# Swapping nanobody residues against an NFACT RNA-binding domain-containing protein

Target, from a viral metagenome: MKTENVYINALKKEIVFYIGQNQTENFEIIDKCTINDLWFHANNISSCHVVCKLPDKFSKKEMHYIIKVDALLCKNNTNKLKSIKNVEIMYTYIKNIVKTELPGCVISQNTKTIIC

Starting nanobody binder, numbered sequentially: DVQLVESGGGSVQAGGSLRLSCAASGKPFSRYAFGWFRQAPGKEREGVAAGSGSFRNAYYADSVKGRFTVSLDNAENTVYLQMNSLKPEDTALYYCAAVRIRPGGSVQINSFDYWGQGTQVTVSS

Predicted complex (target, then binder):
């Protein structure tokens, strides 16, 4: 798996992002986070999965910035998507996803989207 | 294509139990996720439980956690919903549904493609 540490000045904290580089890792990174952390995937297209550990406290503005970073990581680490404009990335809390028995495939609910 | 036939619905008093069955035929079972959904009169259809394979990891709606269990009989290609401690608010038409899954993909609970005709569950006070 690929690990990104991003310092966010507004939070004065590093946020940890995990990026799955294959179907096995797409499942493993979910286990590194908790049910209240975020999970990201390209909408309607196979992609790498991205999860991040949320800080204990943050504002709506900070949350929005964290979401943008996750979405860009998801897009930029998916070779077929990184050069495409206006990619739709979906996200939800880990509590809203369930692993299937097909490697790297999940069932999700209560998803939101962001374009990047 | 996957064909789905539900059975096991009926009437039961509050606190009782029912077991719904969904017989699946057609395409290989391993290529699909399966779910149970319900719709009460005047309400939108909601996901109740979903998963794949052995259902080792299954989604459950908050309203049914600890009371309902989804499972699979591999030999019979049948998905079950065991419903315990039933409440009047569980009264609904219950559907089995399926969707194709792929490695590395994501399937949203509201995007299942194949549906059975439904089986009625009525829970009286």
């Amino acid at each position: 798996m690929k690990t990104e540490n991003v310092y966010i000045n507004a939070l004065k904290k590093e946020i940890v992002f995990y990026i799955g580089q294959n179907q096995t890792e797409n499942f493993e990174i979910i286990d590194k986070c908790t049910i209240n952390d975020l999970w990201f995937h390209a909408n309607n297209i196979s992609s790498c999965h991205v999860v991040c550990k949320l800080p204990d406290k943050f504002s709506k503005k900070e949350m929005h910035y964290i979401i943008k970073v996750d979405a860009l990581l998801c897009k930029n680490n998916t070779n077929k998507l990184k050069s495409i404009k206006n990619v739709e990335i979906m996200y939800t809390y880990i509590k809203n996803i369930v692993k299937t028995e097909l490697p790297g495939c999940v069932i999700s609910q209560n998803t939101k989207t962001i374009i990047c | 294509d996957v064909q789905l036939v539900e059975s096991g619905g009926g009437s039961v008093q509050a606190g009782g139990s029912l077991r719904l069955s969904c017989a699946a035929s057609g395409k290989p079972f391993s290529r699909y996720a399966f779910g149970w959904f319900r719709q009460a009169p005047g309400k939108e259809r909601e996901g109740v439980a979903a998963g794949s394979g052995s259902f080792r990891n299954a989604y459950y709606a908050d309203s049914v956690k600890g009371r309902f269990t989804v499972s699979l009989d591999n030999a019979e290609n049948t998905v079950y919903l065991q419903m315990n401690s039933l409440k009047p608010e569980d009264t609904a038409l219950y559907y089995c549904a399926a969707v194709r899954i792929r490695p590395g993909g994501s399937v949203q609970i509201n995007s299942f493609d194949y549906w059975g005709q439904g089986t009625q569950v009525t829970v009286s006070s």

All structures and binding outcomes here are computed, not measured.

## Round 1: asparagine in place of Ser52, threonine in place of Tyr59

Problem: In the binder's CDR2 loop, Ser52 hydrogen-bonds to target Glu101's backbone, while Tyr59 rests against target Val98 and hydrogen-bonds to Gln109. Is this variant predicted to bind more strongly?

Solution: No, it appears to bind far more weakly, with no reliable pose. Asparagine may crowd serine's spot, and threonine may lack tyrosine's reach.

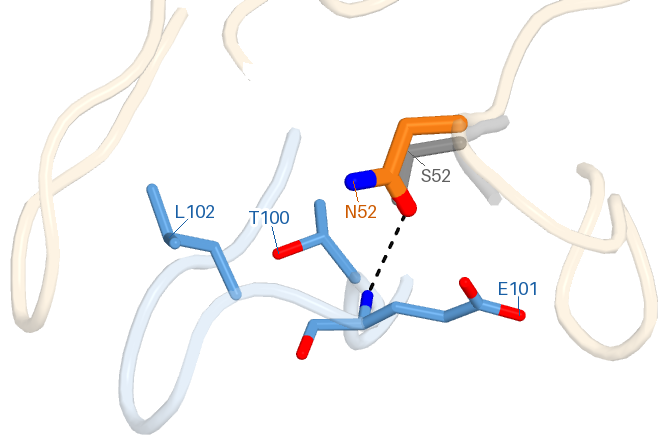
Asparagine in place of Ser52 (old side chain gray, new orange), near target Thr100, Glu101 and Leu102 (blue). Throughout, dashed lines are the polar contacts of just the one model drawn; the description keeps to bonds found in a majority of the models.

## Round 2: arginine in place of Gly53, phenylalanine in place of Pro103

Problem: Binder Gly53 grazes target Glu101, and CDR3's Pro103 brushes target Leu102, Pro103 and their neighbors. Do these swaps push predicted affinity up or down?

Solution: Down. Phenylalanine presses against target Leu102 and Pro103, while arginine stays peripheral. The contacts don't explain the decline.

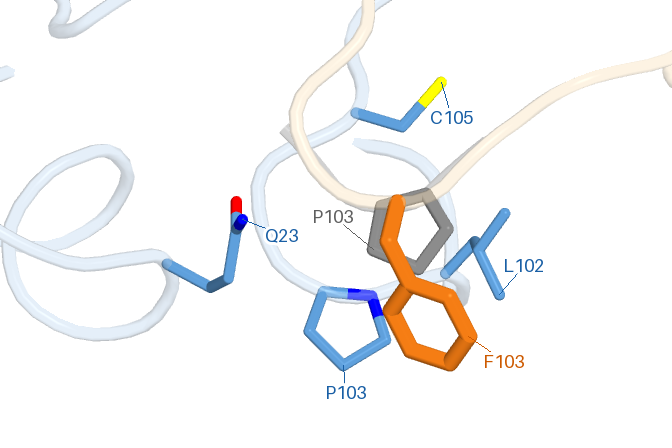
Phenylalanine in place of Pro103, near target Leu102 and Pro103.

## Round 3: asparagine in place of Ala33, arginine in place of Ser52, phenylalanine in place of Gly104

Problem: Binder Ala33, in CDR1, skims target Ile107. Ser52 bonds to target Glu101, and Gly104's backbone to target Gln23, His41 and Pro103. Does modelled binding survive intact?

Solution: No, it weakens sharply, and no convincing complex emerges. All three residues grow, so crowding is plausible.

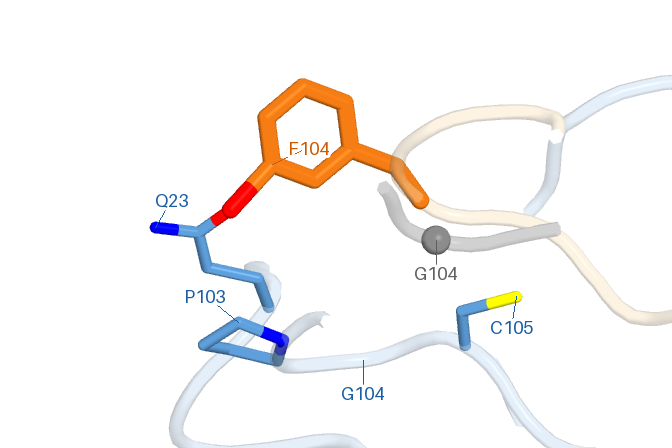
Phenylalanine in place of Gly104, near target Gln23 and Pro103.

## Round 4: asparagine in place of Tyr59, methionine in place of both Arg102 and Gln108

Problem: Binder Tyr59 contacts target Val98 and Gln109, Arg102 grazes target Leu102 and Cys105, and Gln108 lies against target Met90 and hydrogen-bonds to Thr111. Is this a predicted improvement or regression?

Solution: A large regression, with no dependable pose. Losing the ring at 59 or the polar tip at 108 could be responsible.

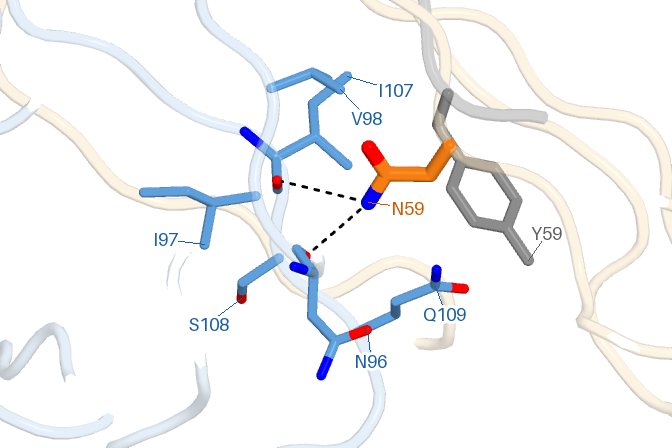
Asparagine in place of Tyr59, near target Val98 and Gln109.

## Round 5: glutamine in place of Ser30, glutamate in place of Gly51

Problem: Binder Ser30 lightly touches target Leu102, and Gly51 target Ile107. Evaluate the prediction: better binder, worse binder, or equivalent?

Solution: A much worse binder, with uncertain placement. A charge beside hydrophobic Ile107 may be costly.

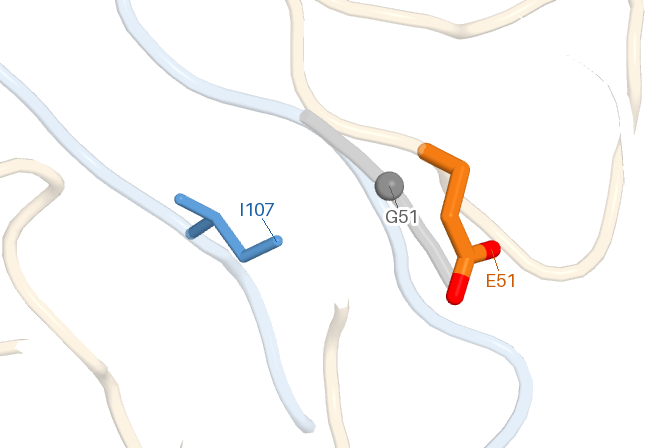
Glutamate in place of Gly51, near target Ile107.

## Round 6: serine in place of Gly51, asparagine in place of Ser52

Problem: Binder Gly51 skims target Ile107, and Ser52 bonds to target Glu101. Is this variant predicted to bind more strongly?

Solution: No, far more weakly, again without a credible pose. This stretch may have little spare room.

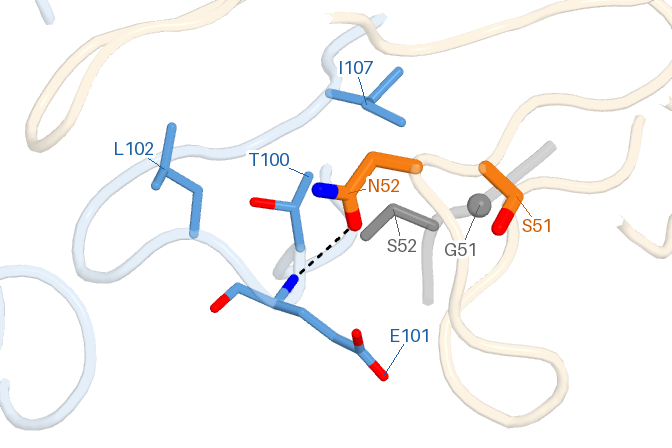
Serine and asparagine in place of Gly51 and Ser52, near target Glu101 and Ile107.

## Round 7: tyrosine in place of Asn57, asparagine in place of Gly104

Problem: Binder Asn57 brushes target Val98 and Lys99, while Gly104 bonds through its backbone alone. Does predicted affinity go up or down?

Solution: Up, and this becomes the running best. Tyr57 lies against target Lys99. Asn104 rests on target Gln23, hydrogen-bonds to Asn26, and makes backbone bonds with His41, Ser47 and Pro103. A compact amide probably suits these polar surroundings, though either swap could account for the gain.

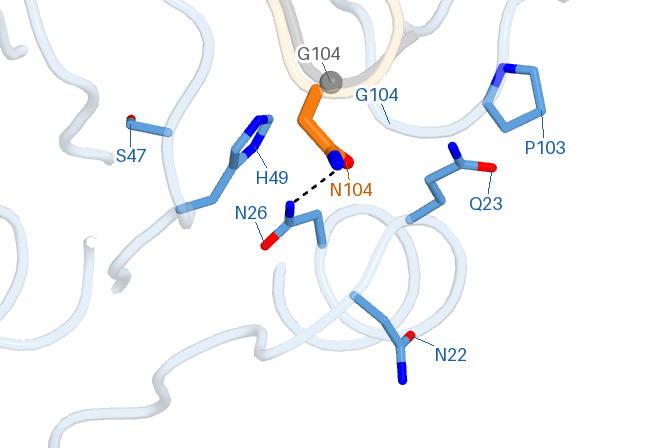
Asparagine in place of Gly104, near target Gln23, Asn26 and Ser47.

## Round 8: asparagine in place of Tyr57, methionine in place of Ile101, serine in place of Arg102

Problem: Binder Tyr57 leans on target Lys99, Ile101 sits against target Leu102 and Cys105, and Arg102 makes only glancing contacts. Does modelled binding survive intact?

Solution: Yes, intact but no better, so the running best stands. The Lys99 contact fades, Met101 adds target Thr100, and Ser102 stays marginal. Tyr57 may be dispensable, or the swaps may offset each other.

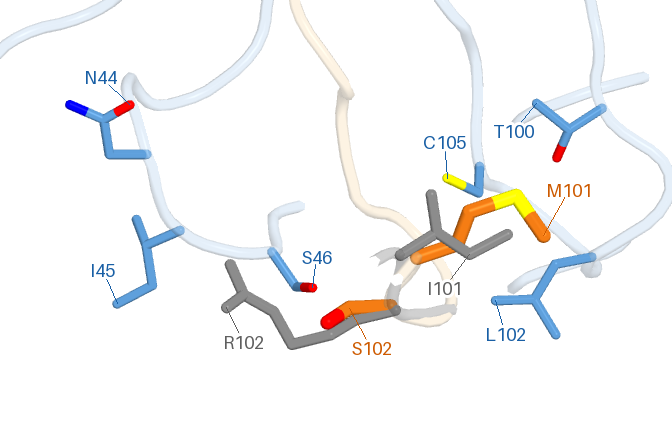
Methionine and serine in place of Ile101 and Arg102, near target Ser46, Thr100, Leu102 and Cys105.

## Round 9: lysine in place of Gln108, leucine in place of Ile109

Problem: Binder Gln108 hydrogen-bonds to target Thr111. Ile109 contacts target Ile107 and Gln109 and pairs backbones with Ser108. Is this a predicted improvement or regression?

Solution: An improvement, and both swaps carry forward. Lys108 hydrogen-bonds to target Asn43 instead, while Leu109 keeps isoleucine's contacts. Lysine's long, flexible donor may suit this site, or leucine may simply fit better.

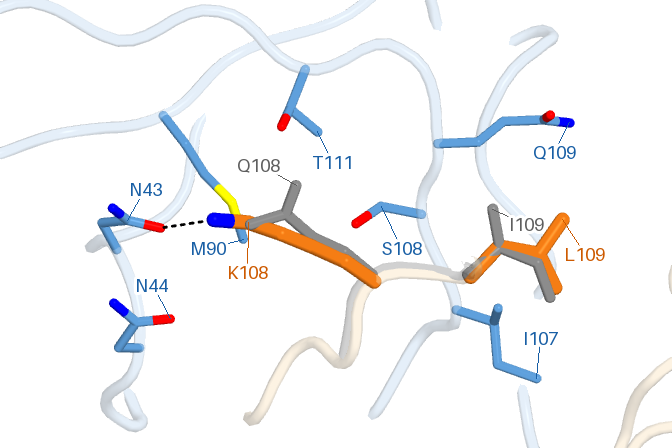
Lysine and leucine in place of Gln108 and Ile109, near target Asn43, Ile107 and Gln109.

## Round 10: histidine in place of Tyr59, leucine in place of Ile101, tyrosine in place of Arg102

Problem: Binder Tyr59 now only grazes target Val98 and Gln109. Ile101 sits against target Leu102 and Cys105, which Arg102 brushes along with Ser46. Is the predicted binder better, worse or equivalent?

Solution: Better, and all three swaps join the running best. His59 hydrogen-bonds to target Gln109, Leu101 adds target Thr100, and Tyr102 covers target Ile45 and Ser46. Fuller packing and the new bond plausibly outweigh two lost CDR2 backbone bonds to target Glu101.

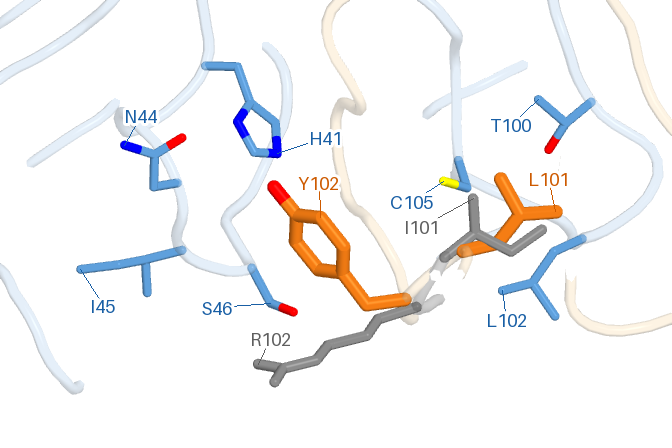
Leucine and tyrosine in place of Ile101 and Arg102, near target Ile45, Ser46, Thr100 and Leu102.

## Round 11: phenylalanine in place of Arg56, lysine in place of Pro103, tyrosine in place of Asn104

Problem: Binder Arg56 skims target Glu101, Pro103's backbone bonds to target Ser46, and Asn104's partners include target Asn26 and His49. Is this variant predicted to bind more strongly?

Solution: No, far more weakly. Phe56 finds no lasting partner. Lys103 and Tyr104 both contact target Gln23, but the Asn26 and His49 bonds vanish, and Tyr102 leaves target Ile45. Added bulk may disturb the loop's fit.

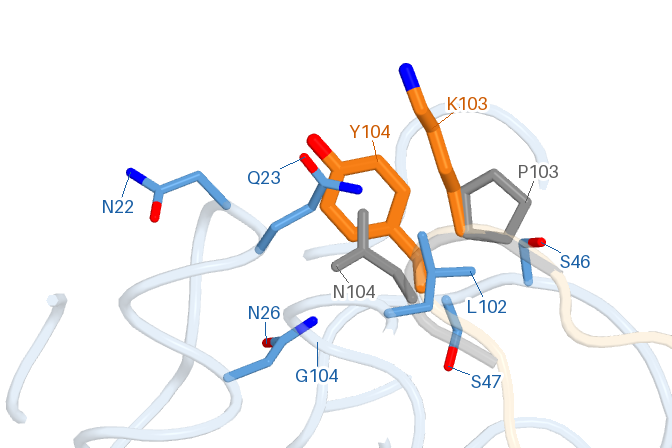
Lysine and tyrosine in place of Pro103 and Asn104, near target Gln23, Asn26 and Ser46.

## Round 12: arginine in place of Gly51, glutamate in place of Arg56

Problem: Binder Gly51 and Arg56 lightly touch target Ile107 and Glu101, respectively. Is predicted affinity pushed up or down?

Solution: Far down. Arg51 gains nothing, Glu56 loses touch, and Ser52's bond to target Glu101 breaks. Crowding at 51 or repulsion between the glutamates could explain it.

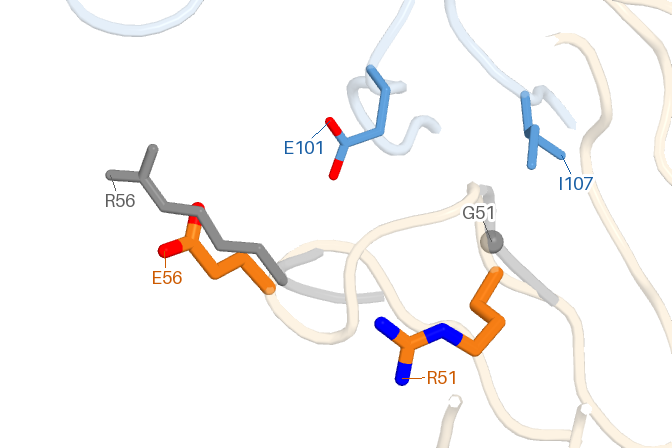
Arginine and glutamate in place of Gly51 and Arg56, near target Ile107 and Glu101.

## Round 13: phenylalanine in place of Tyr57, leucine in place of Val107

Problem: Binder Tyr57 leans on target Lys99. Val107 contacts target Ile107 and pairs backbones with Val106 and Ser108. Does modelled binding survive intact?

Solution: No, it weakens greatly. Phe57 only grazes target Lys99, Leu107 keeps the pairing and adds target Cys105, and Asn104 loses target His49. These modest shifts hardly explain the drop, though valine generally suits strands better than leucine.

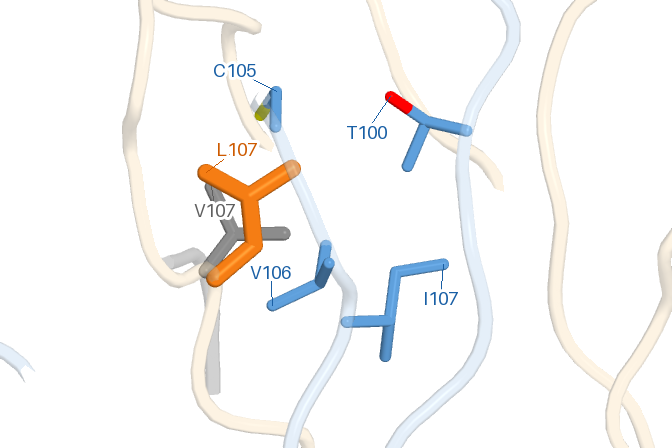
Leucine in place of Val107, near target Cys105, Val106 and Ile107.

## Round 14: valine in place of Ser52, aspartate in place of Ser54, phenylalanine in place of Leu109

Problem: Binder Ser52 bonds to target Glu101, Ser54 brushes it, and Leu109 rests on target Ile107 and Gln109. Is this a predicted improvement or regression?

Solution: A severe regression, with no trustworthy pose. Valine lacks serine's hydroxyl, aspartate may repel Glu101, and phenylalanine may be too large.

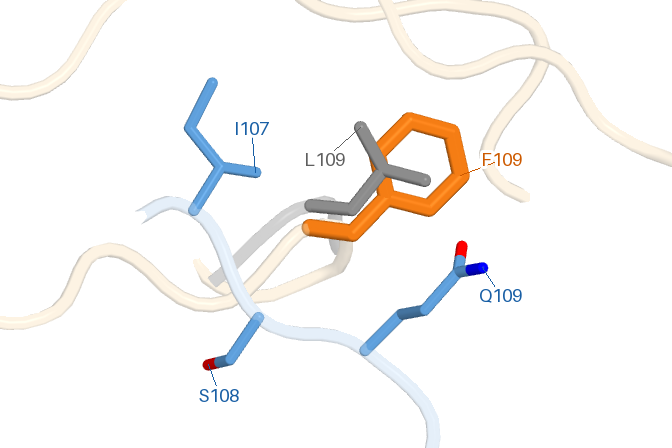
Phenylalanine in place of Leu109, near target Ile107, Ser108 and Gln109.

## Round 15: valine in place of His59, tyrosine in place of Lys108

Problem: Binder His59 hydrogen-bonds to target Gln109, while Lys108 bonds to target Asn43 and lies along Met90. Is the predicted binder better, worse or equivalent?

Solution: Much worse. Val59 contacts target Val98 and Gln109, and Tyr108 target Ser108, Gln109 and Thr111. Both hydrogen bonds disappear, and packing apparently cannot replace them.

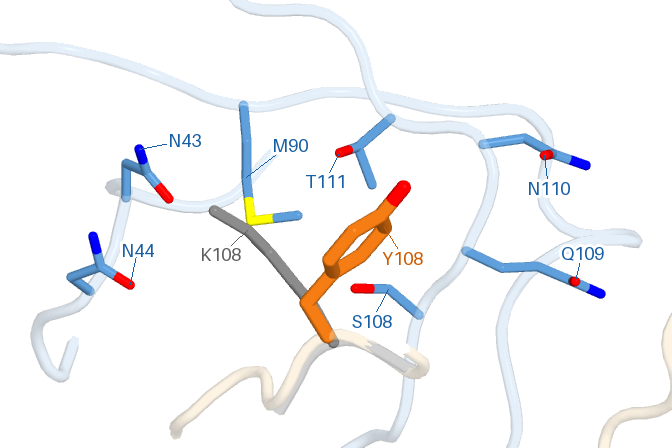
Tyrosine in place of Lys108, near target Asn43, Met90, Gln109 and Thr111.

## What this target wants

The overall best comes from round 10 and combines the swaps of rounds 7, 9 and 10. It is predicted to bind far better than the start, with a confidently modelled interface.

Final binder: DVQLVESGGGSVQAGGSLRLSCAASGKPFSRYAFGWFRQAPGKEREGVAAGSGSFRYAHYADSVKGRFTVSLDNAENTVYLQMNSLKPEDTALYYCAAVRLYPNGSVKLNSFDYWGQGTQVTVSS

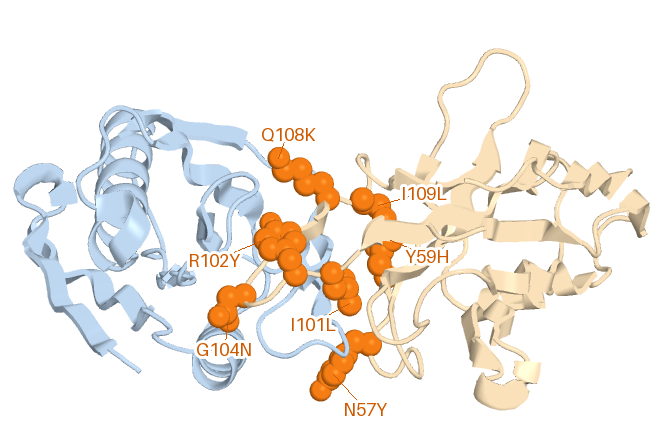
The final complex, with the target pale blue, the binder pale orange and changed side chains as orange spheres.

The predictions favor a CDR3 whose Gly105, Val107 and Leu109 pair backbones with the target strand around Val106 and Ser108. They favor aliphatic side chains at binder positions 101, 107 and 109, tyrosine at 102 against target Ile45, asparagine at 104 toward target Asn26, and lysine at 108 toward target Asn43. In CDR2, they favor Gly51, Ser52's hydroxyl and a hydrogen-bonding ring at 59, with Tyr57 possibly optional.

They disfavor replacing Gly51, Ser52 or Pro103, aromatics at 104, acids near target Glu101, and enlarging Val107 or Leu109. Every swap comes with others, so these single-position preferences remain inferences.